Scientist: What is the target, and where does the binder sit?

Colleague: It is Endonuclease III, a DNA repair enzyme, from the Terrabacteria group. An 87-residue minibinder lays its strands across a target loop and the neighboring helices. Nothing here has been made or assayed: structures and binding outcomes alike are predictions.

Scientist: The target sequence is: MTDTDQSASIASTLHDAVQRTHEALAQSYGHHGFTVPSDPLQSLIRTILSQNTTRHNSELAYQRLVARFSSSEELAAATVAQIAEAIRPGGLANQKAERIKSILTQLVTQHGSPSLDALADMDTTEAETYLQHFPGVGPKTAACVLMFALGREVFPVDTHVRRITERLGWVPPKLSDEAIHQALARLVPPQLRYQLHVNMITHGRQTCLARKPRCPLCPIRGLCDYYAENSSD

The starting binder is: MKEFLEKILKEAEFSEEEISSLKLEDAEKLGEYEDENERGFFFLFYTKEGNLAYLVKIEDKKEGKIQVALSLKKGKEWKIIEKFFER

This is the structural model for those sequences.
């Protein structure tokens, strides 16, 4: 086996388990393609509006914002008060409006227009650093914009993803945040990242719970080291 | 790559026997990061018995402390060996 000279990378020996997990979760929780990326600035604004509120309220806030301001240029020219009034249903309206206005002002100052088109010319590390300079944009928000709007090669790791991948046996427990992000970004092929991320979060909320996971109902229990160790007697 | 990893393991005082049990020639670098406080290195390889292994080295730039963690997958469980030292 090791003498084949055509040995795949070590990461690729795990790809079968990743692929089978992806497929089983898709059968249980659905298939989720990328939406066609349209505008990374709009994606960033929607992500800011979604902070600390419900999906319904953030969507309503976004709908009101685009109804009130027909272009990014109109939005950039708006006052904080005008933006806050438009997004009121989303909660924390004054704080979110200040962040949005600050971002738009910085973009106009840096690029002459309220646009994140410059991200297309940046590598992923540059783009992450650039986005995180904006108020209210941390590593998770930047990763979400890059993955969802631009299809970049990142894989956001939250508490559900960490728990599930540790239980599956893909990674050892207690890796630092940076180590697990880099490991999973290497282990999960780019074309699977969006759907696997979305379905793992759903799986972690419904079945692979932090406490008393519902392993008898788990569609990937046959691939799971945690289940094998905790069901053997 | 092999020599670099051997140096890390020797500096962390892993024994020659422990080091010789690893297939470091096949190691893959998963990543590296550095910020104002620390620098980290992450590697993936197998033991000679075919067990999956991760090696993590984290250097604290302010205090000079180093953590090296070797994680070996034995069957369906992980054996984790952590070493802490100063440079």
């Amino acid at each position: 086996m090791t003498d084949t000279d055509q040995s795949a990378s070590i990461a690729s020996t795990l790809h079968d388990a990743v692929q089978r997990t992806h497929e089983a979760l898709a059968q249980s929780y659905g298939h989720h393609g990328f939406t066609v990326p349209s505008d990374p600035l709009q994606s960033l604004i929607r992500t800011i509006l979604s902070q600390n509120t419900t999906r319904h309220n953030s969507e309503l806030a976004y709908q009101r914002l685009v109804a009130r301001f027909s272009s990014s240029e109109e939005l950039a020219a708006a006052t904080v008060a005008q933006i806050a009034e438009a997004i009121r249903p989303g909660g924390l309206a004054n704080q979110k409006a200040e962040r949005i206005k600050s971002i738009l002002t910085q973009l106009v100052t840096q690029h002459g227009s309220p646009s994140l088109d410059a991200l297309a010319d940046m590598d992923t590390t540059e783009a992450e650093t650039y986005l995180q300079h904006f108020p209210g944009v941390g590593p998770k928000t930047a990763a979400c914009v890059l993955m969802f709007a631009l299809g970049r090669e990142v894989f956001p790791v939250d508490t559900h993803v960490r728990r599930i991948t540790e239980r599956l046996g893909w990674v050892p427990p207690k890796l630092s945040d940076e180590a697990i992000h880099q490991a999973l970004a290497r282990l999960v092929p780019p074309q699977l990242r969006y759907q696997l991320h979305v379905n793992m979060i759903t799986h972690g909320r419904q079945t692979c719970l932090a406490r008393k996971p519902r392993c008898p109902l788990c569609p990937i229990r046959g691939l799971c080291d945690y289940y094998a160790e905790n069901s053997s007697d | 790559m092999k020599e670099f990893l051997e140096k890390i393991l020797k500096e962390a005082e892993f024994s020659e026997e422990e080091i010789s049990s690893l297939k470091l020639e096949d190691a893959e670098k998963l990543g590296e990061y550095e910020d104002e406080n620390e620098r980290g290195f992450f590697f993936l390889f197998y033991t000679k018995e075919g067990n999956l292994a991760y090696l993590v080295k984290i250097e604290d730039k302010k205090e000079g402390k180093i953590q090296v963690a070797l994680s070996l997958k034995k069957g369906k469980e992980w054996k984790i060996i952590e070493k802490f030292f100063e440079r």

The first candidate carries V56Q. On binder strand 3, V56 only grazes target L175. What happens?

Colleague: Computed binding goes up, making this the incumbent, the design that further changes build on. Q56 brushes target L175, S176 and A179, and binder G31 gains a backbone hydrogen bond to target Q182. A longer, polar side chain may suit this partly polar spot.

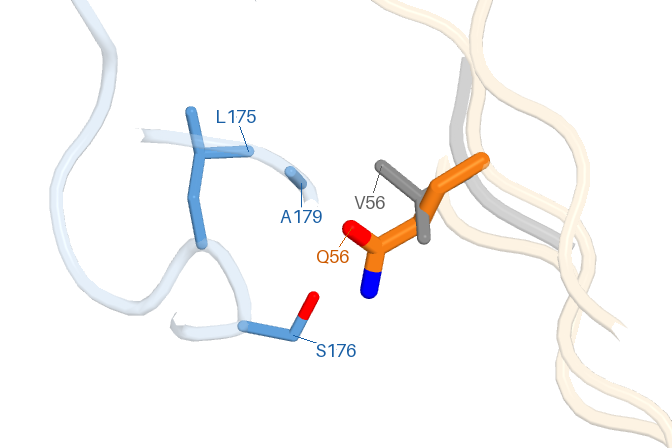
V56Q beside target L175, S176 and A179, with the old side chain gray, the new one orange and target residues blue. Each close-up shows one of several predicted models, with close polar atoms joined by dashes; the text follows the consensus of the predictions, so the two can differ.

Scientist: What about A69T/K76F/E77K? A69 has no lasting contact. Loop residue K76 lies against target D225, A228 and E229, forming a salt bridge with D225, while E77 sits near E229.

Colleague: Predicted affinity increases, and all three changes carry forward. F76 covers the same patch and K77 pairs with target E229. T69 makes no steady contact, and binder K73 loses its hydrogen bond to target G169's backbone. Turning charge repulsion into attraction plausibly helps, though that change isn't isolated.

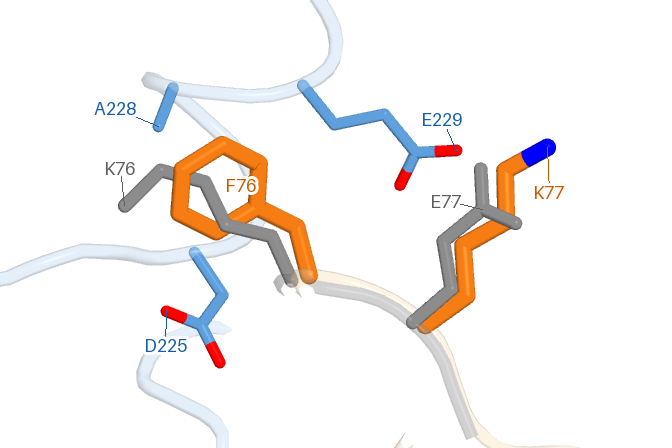
K76F and E77K with target D225, A228 and E229.

Scientist: And L30H/G75F/F76R? L30 rests on target A183 and R186, G75 skims D225, and F76 covers the D225 patch.

Colleague: Computed binding goes down sharply. H30 gains a backbone hydrogen bond to target Q182 but leaves A183, F75 finds no partner, and R76 pairs with target D225. Binder L44 and Y46 stop packing against target I10, so lost hydrophobic contact may outweigh the polar gains.

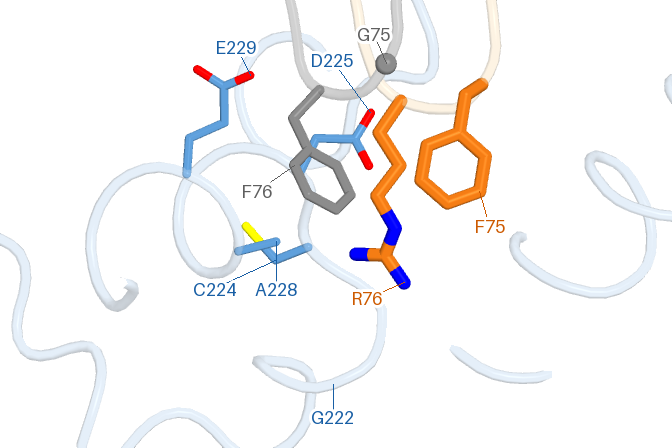
F76R and G75F near target D225, A228 and E229.

Scientist: Take Y33F/Y46N/L52F/K73Q. Y33 touches target E178, Y46 packs and hydrogen-bonds with target I10 and T13, L52 brushes target I10, L14 and W170, and K73 pairs with target D225.

Colleague: This is predicted to destabilize the complex greatly, and the binder cannot be placed reliably. Losing an aromatic ring at 46 and a charge at 73 could both matter, but there are no contacts to judge by.

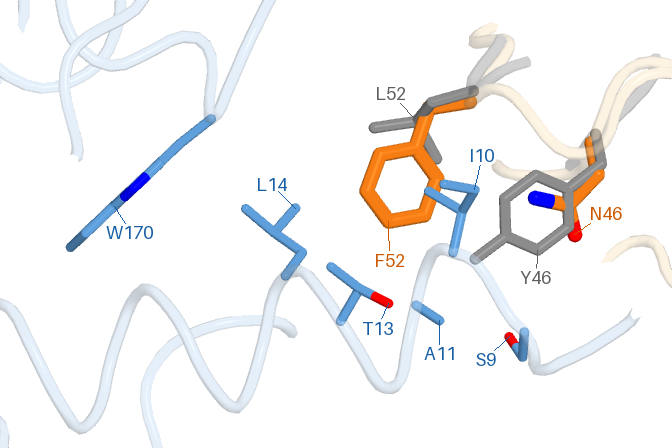
L52F and Y46N near target I10, T13, L14 and W170.

Scientist: How does Y33K/E38L/K57R/F76K fare? Y33 meets target E178 and F76 the target's D225 patch, while E38 and K57 have no steady partners.

Colleague: Predicted affinity is essentially unchanged, so the incumbent stays. K33 still lies against target E178, K76 keeps the patch and pairs with target D225, and binder K73 regains its bond to target G169. Lysine's long carbon stem may stand in for a ring at both positions.

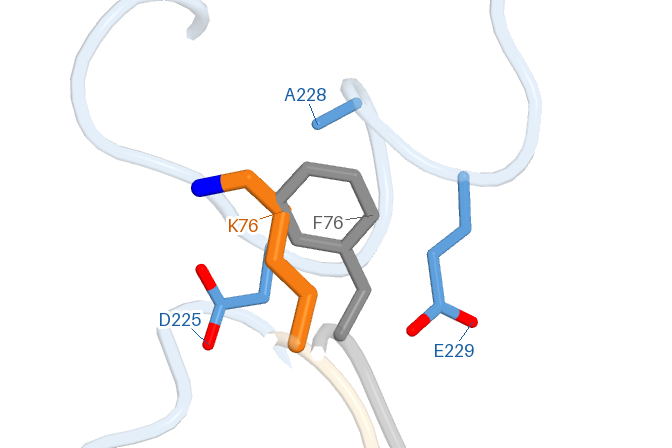
F76K with target D225, A228 and E229.

Scientist: Then K73Y/F76K/K77E? K73 and K77 form salt bridges with target D225 and E229 respectively, and F76 touches both acids.

Colleague: Computed binding goes down steeply, with no dependable arrangement of the complex. Positions 76 and 77 merely revert to their starting residues, so suspicion falls on K73Y, perhaps compounded by renewed repulsion from target E229.

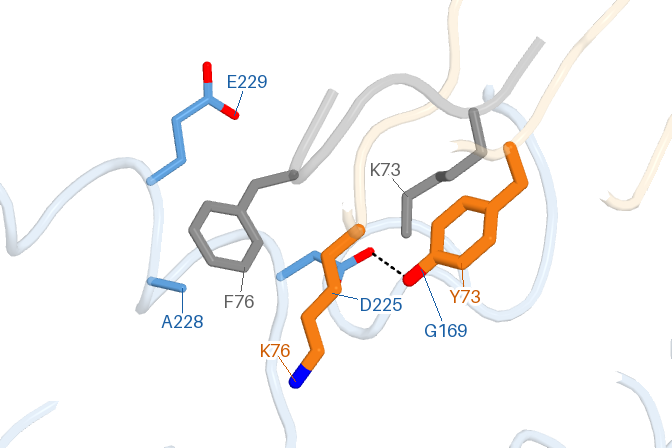
F76K and K73Y near target G169, D225, A228 and E229.

Scientist: What of A27T/Y33L/K73E? A27, in a loop, grazes target I10, Y33 contacts target E178, and K73 pairs with target D225.

Colleague: Predicted affinity decreases greatly, and the binder's position is uncertain. An acid at 73 would probably repel target D225, although the other changes may contribute.

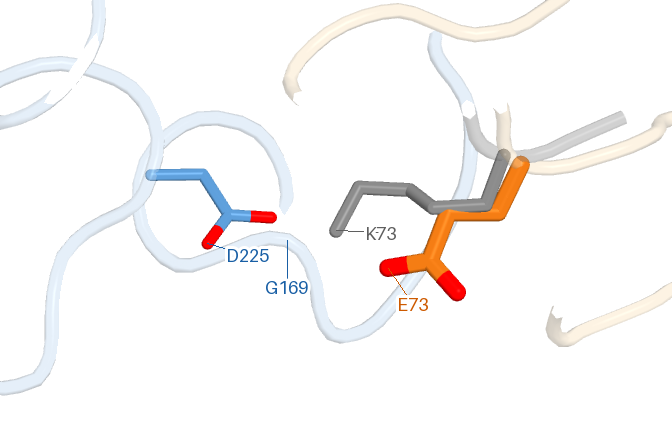
K73E beside target G169 and D225.

Scientist: Consider E28R/Y33W/F42Y/Q56M. E28 contacts target S9 and I10 and pairs with R186. Y33 meets target E178, and F42 lies on target E178, A179 and Q182. In the incumbent, Q56 rests on target L175 and hydrogen-bonds to S176's backbone.

Colleague: The set is predicted to destabilize the complex severely, leaving no trustworthy placement. R28 would face another positive charge in target R186, and methionine cannot replace glutamine's hydrogen bond. Either could be costly.

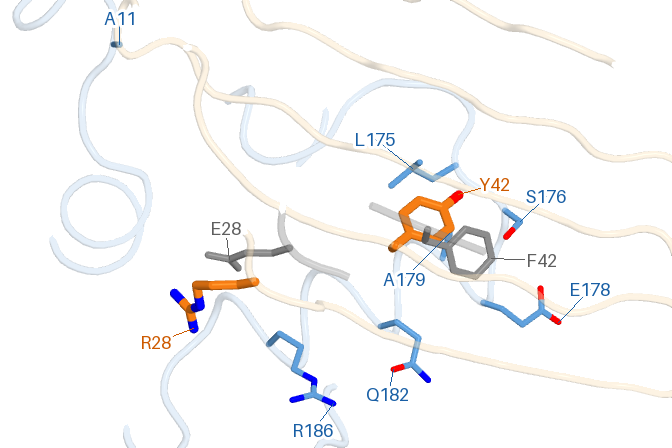
F42Y and E28R near target E178, A179, Q182 and R186.

Scientist: And E28L/Y33H/K73S/F76R? E28 and K73 pair with target R186 and D225, while Y33 and F76 lie on target E178 and the D225 patch.

Colleague: Computed binding goes down a long way. L28 touches target S7 and R186, H33 hardly reaches target E178, S73 has no partner, and R76 contacts target D225 and A228. The missing salt bridges are a likely cause.

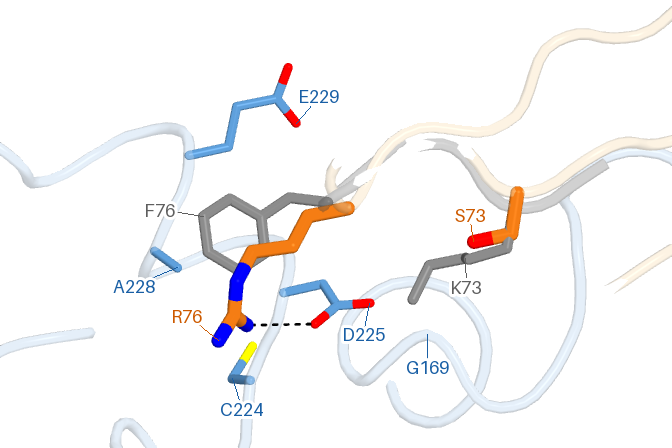
F76R and K73S near target G169, D225, A228 and E229.

Scientist: What about L30I/F42Y/L44M/Q56L? L30 sits on target A183 and R186, F42 on the same helix, L44 on target I10, and Q56 on target L175 and S176.

Colleague: Predicted affinity decreases sharply, and the binder shifts. I30 keeps its partners, Y42 hydrogen-bonds to target S176, M44 moves to target L187, and L56 retains only target L175. The altered shapes and lost glutamine bond may together disturb how the sheet sits.

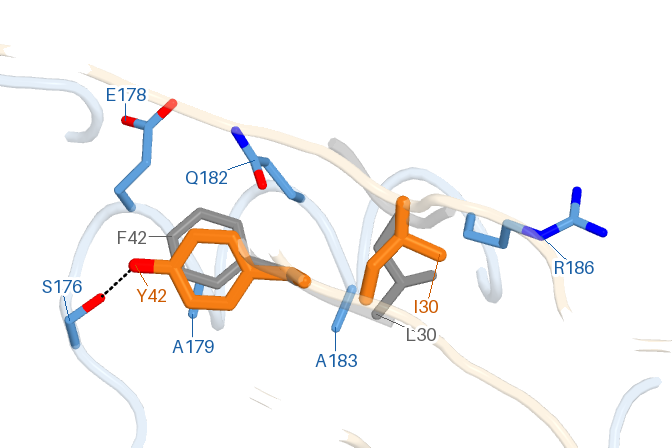
F42Y and L30I near target S176, A179, A183 and R186.

Scientist: What does F42Y do alone? On strand 2, F42 contacts target E178, A179 and Q182.

Colleague: Computed binding goes down. Y42 keeps target E178 and A179 but loses Q182, while binder E28 gains a hydrogen bond to target S9. The added hydroxyl seems to fit less well in this setting.

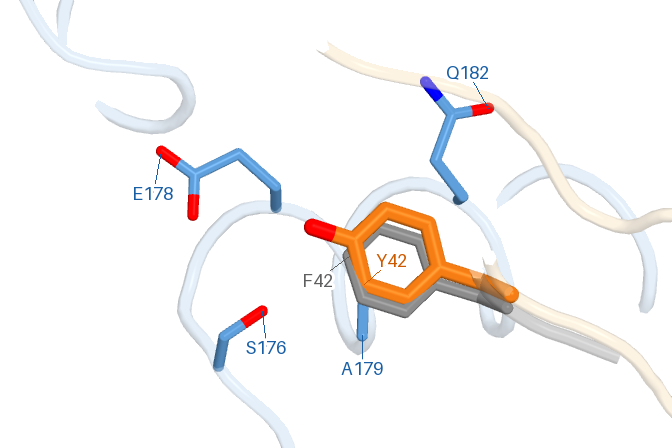
F42Y with target S176, E178, A179 and Q182.

Scientist: And I58H? On strand 3, I58 just reaches target S176.

Colleague: It is predicted to destabilize the complex. H58 makes no lasting contact, and binder Y33 and F42 both come off target E178. Isoleucine may help hold those rings in place.

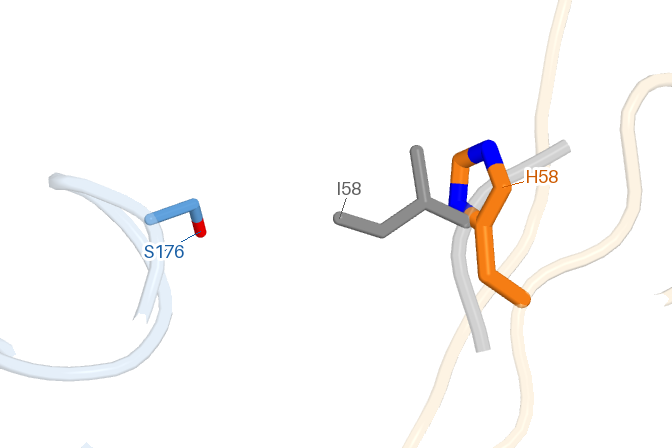
I58H beside target S176.

Scientist: Take L44S/L52K/K57W/F76K. L44 rests on target I10, L52 skims target I10, L14 and W170, K57 has no partner, and F76 covers the target's D225 patch.

Colleague: Predicted affinity decreases greatly. S44, K52 and W57 make no steady contacts. K76 pairs with target D225, but K77 loses its salt bridge and binder Y54 leaves target V171. Since an earlier candidate tolerates F76K, polar replacements for the leucines facing a hydrophobic patch look more suspect.

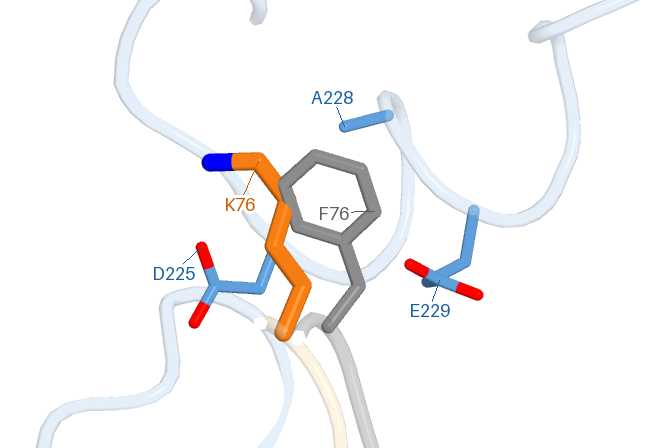
F76K against target D225, A228 and E229.

Scientist: How about E32R/F45N/K77I? E32 and F45 lightly touch target Q182 and I10 respectively, and K77 pairs with target E229.

Colleague: Computed binding goes down. R32 still grazes target Q182, N45 and binder L44 lose target I10, and I77 touches target E229 without a salt bridge. Lost charge pairing and looser packing may share the blame.

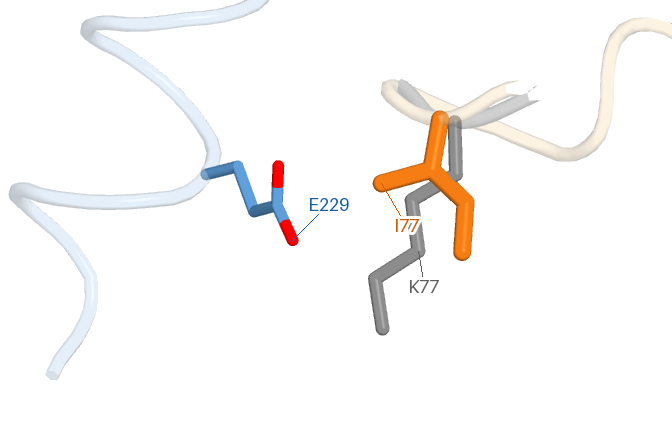
K77I beside target E229.

Scientist: Then F42T/Y54W/Q56W/I80M? F42 lies on the target's E178 helix. Y54 hydrogen-bonds to target W170's backbone and covers V171, P172 and L175. Q56 holds target L175 and S176, and I80 meets target P173.

Colleague: These changes are predicted to destabilize the complex strongly. T42 scarcely reaches target A179, W54 extends to target A183 and L187, W56 keeps target L175, and M80 moves to target K174. Neither tryptophan preserves the hydrogen bond to the target backbone, suggesting that bulk is a poor substitute.

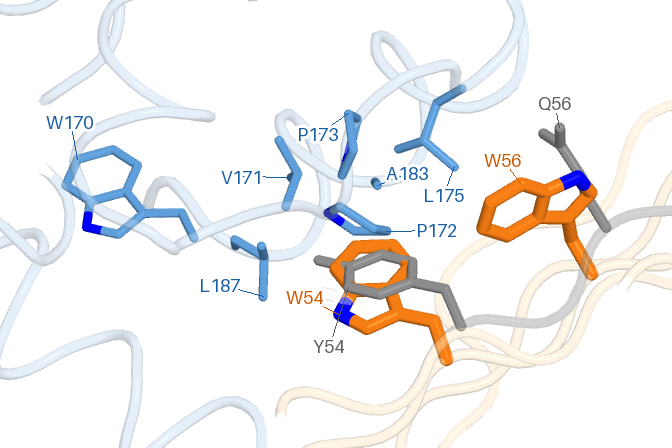
Y54W and Q56W near target W170, V171, P172, L175, A183 and L187.

Scientist: What about Y33K/E38K/F42Y/S71A? Y33 touches target E178, E38 has no partner, F42 contacts target E178, A179 and Q182, and S71, on strand 4, meets target P172.

Colleague: Predicted affinity increases, and this becomes the incumbent. K33 pairs with target E178 and hydrogen-bonds to Q132. K38 stays free, Y42 lies on target E178 and A179, and A71 keeps target P172. Binder L52, Q56 and T69 add contacts with target L14, S176 and L175 respectively, though binder W78 loses a hydrogen bond to target V171.

Lysine plausibly suits the acid, and alanine the nonpolar proline. Yet Y33K also appears in a neutral candidate, without these polar bonds, and F42Y alone is unfavorable, so the credit belongs to the combination.

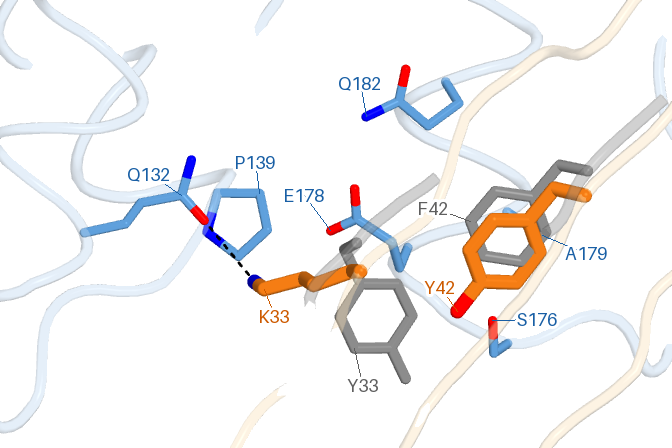
F42Y and Y33K near target Q132, E178, A179 and Q182.

Scientist: And L44A/Y46E/I58L/W78A? L44 and Y46 rest on target I10, I58 brushes target S176, and W78 spans target V171, P172 and P173.

Colleague: Computed binding goes down drastically, and no reliable placement emerges. Stripping large side chains from two hydrophobic patches probably explains it, though their separate effects are unknown.

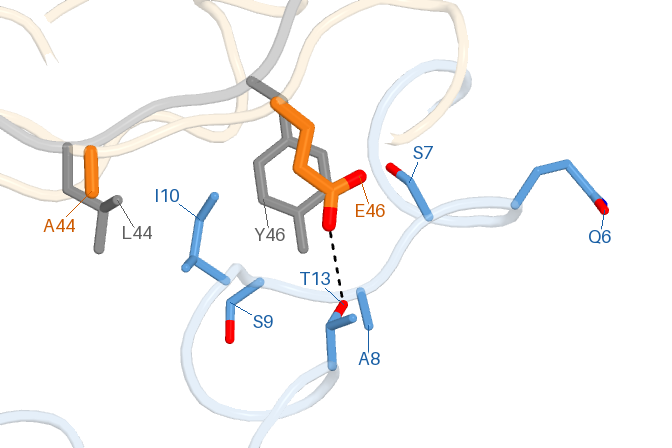
Y46E and L44A near target S9, I10 and T13.

Scientist: Which design comes out best overall?

Colleague: The one carrying Y33K/E38K/F42Y/V56Q/A69T/S71A/K76F/E77K, whose predicted binding is far better than the starting binder's. Its sequence is: MKEFLEKILKEAEFSEEEISSLKLEDAEKLGEKEDENKRGFYFLFYTKEGNLAYLQKIEDKKEGKIQVTLALKKGFKWKIIEKFFER

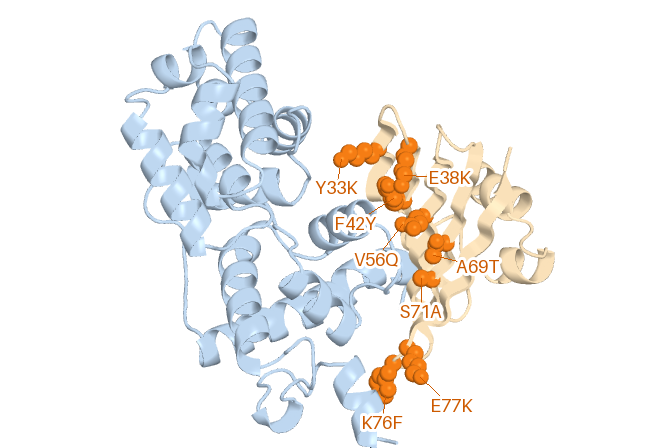
The final complex, with the target pale blue, the binder pale orange and side chains that differ from the start as orange spheres.

Scientist: So what does this target want from a binder?

Colleague: The predictions favor a hydrophobic center secured by hydrogen bonds. Binder Y54, A71, W78 and I80 cover the target loop from V171 to L175, while Y54 and Q56 bond to the backbone at target W170 and S176. Binder L44, Y46 and L52 supply nonpolar surface for target I10 and L14, as L30 does for target A183. Position 42 favors an aromatic ring, with tyrosine's value depending on the accompanying changes.

Around that center, they favor complementary charges: an acid at binder 28 for target R186, and lysines at 33, 73 and 77 for target E178, D225 and E229. Position 76 appears to accept phenylalanine or lysine.

They disfavor replacing K73, setting like charges face to face, making the hydrophobic contacts small or polar, and trading the hydrogen bonds at 54 and 56 for bulk. Most of these preferences are inferred from grouped changes, so the overall pattern is firmer than any single assignment.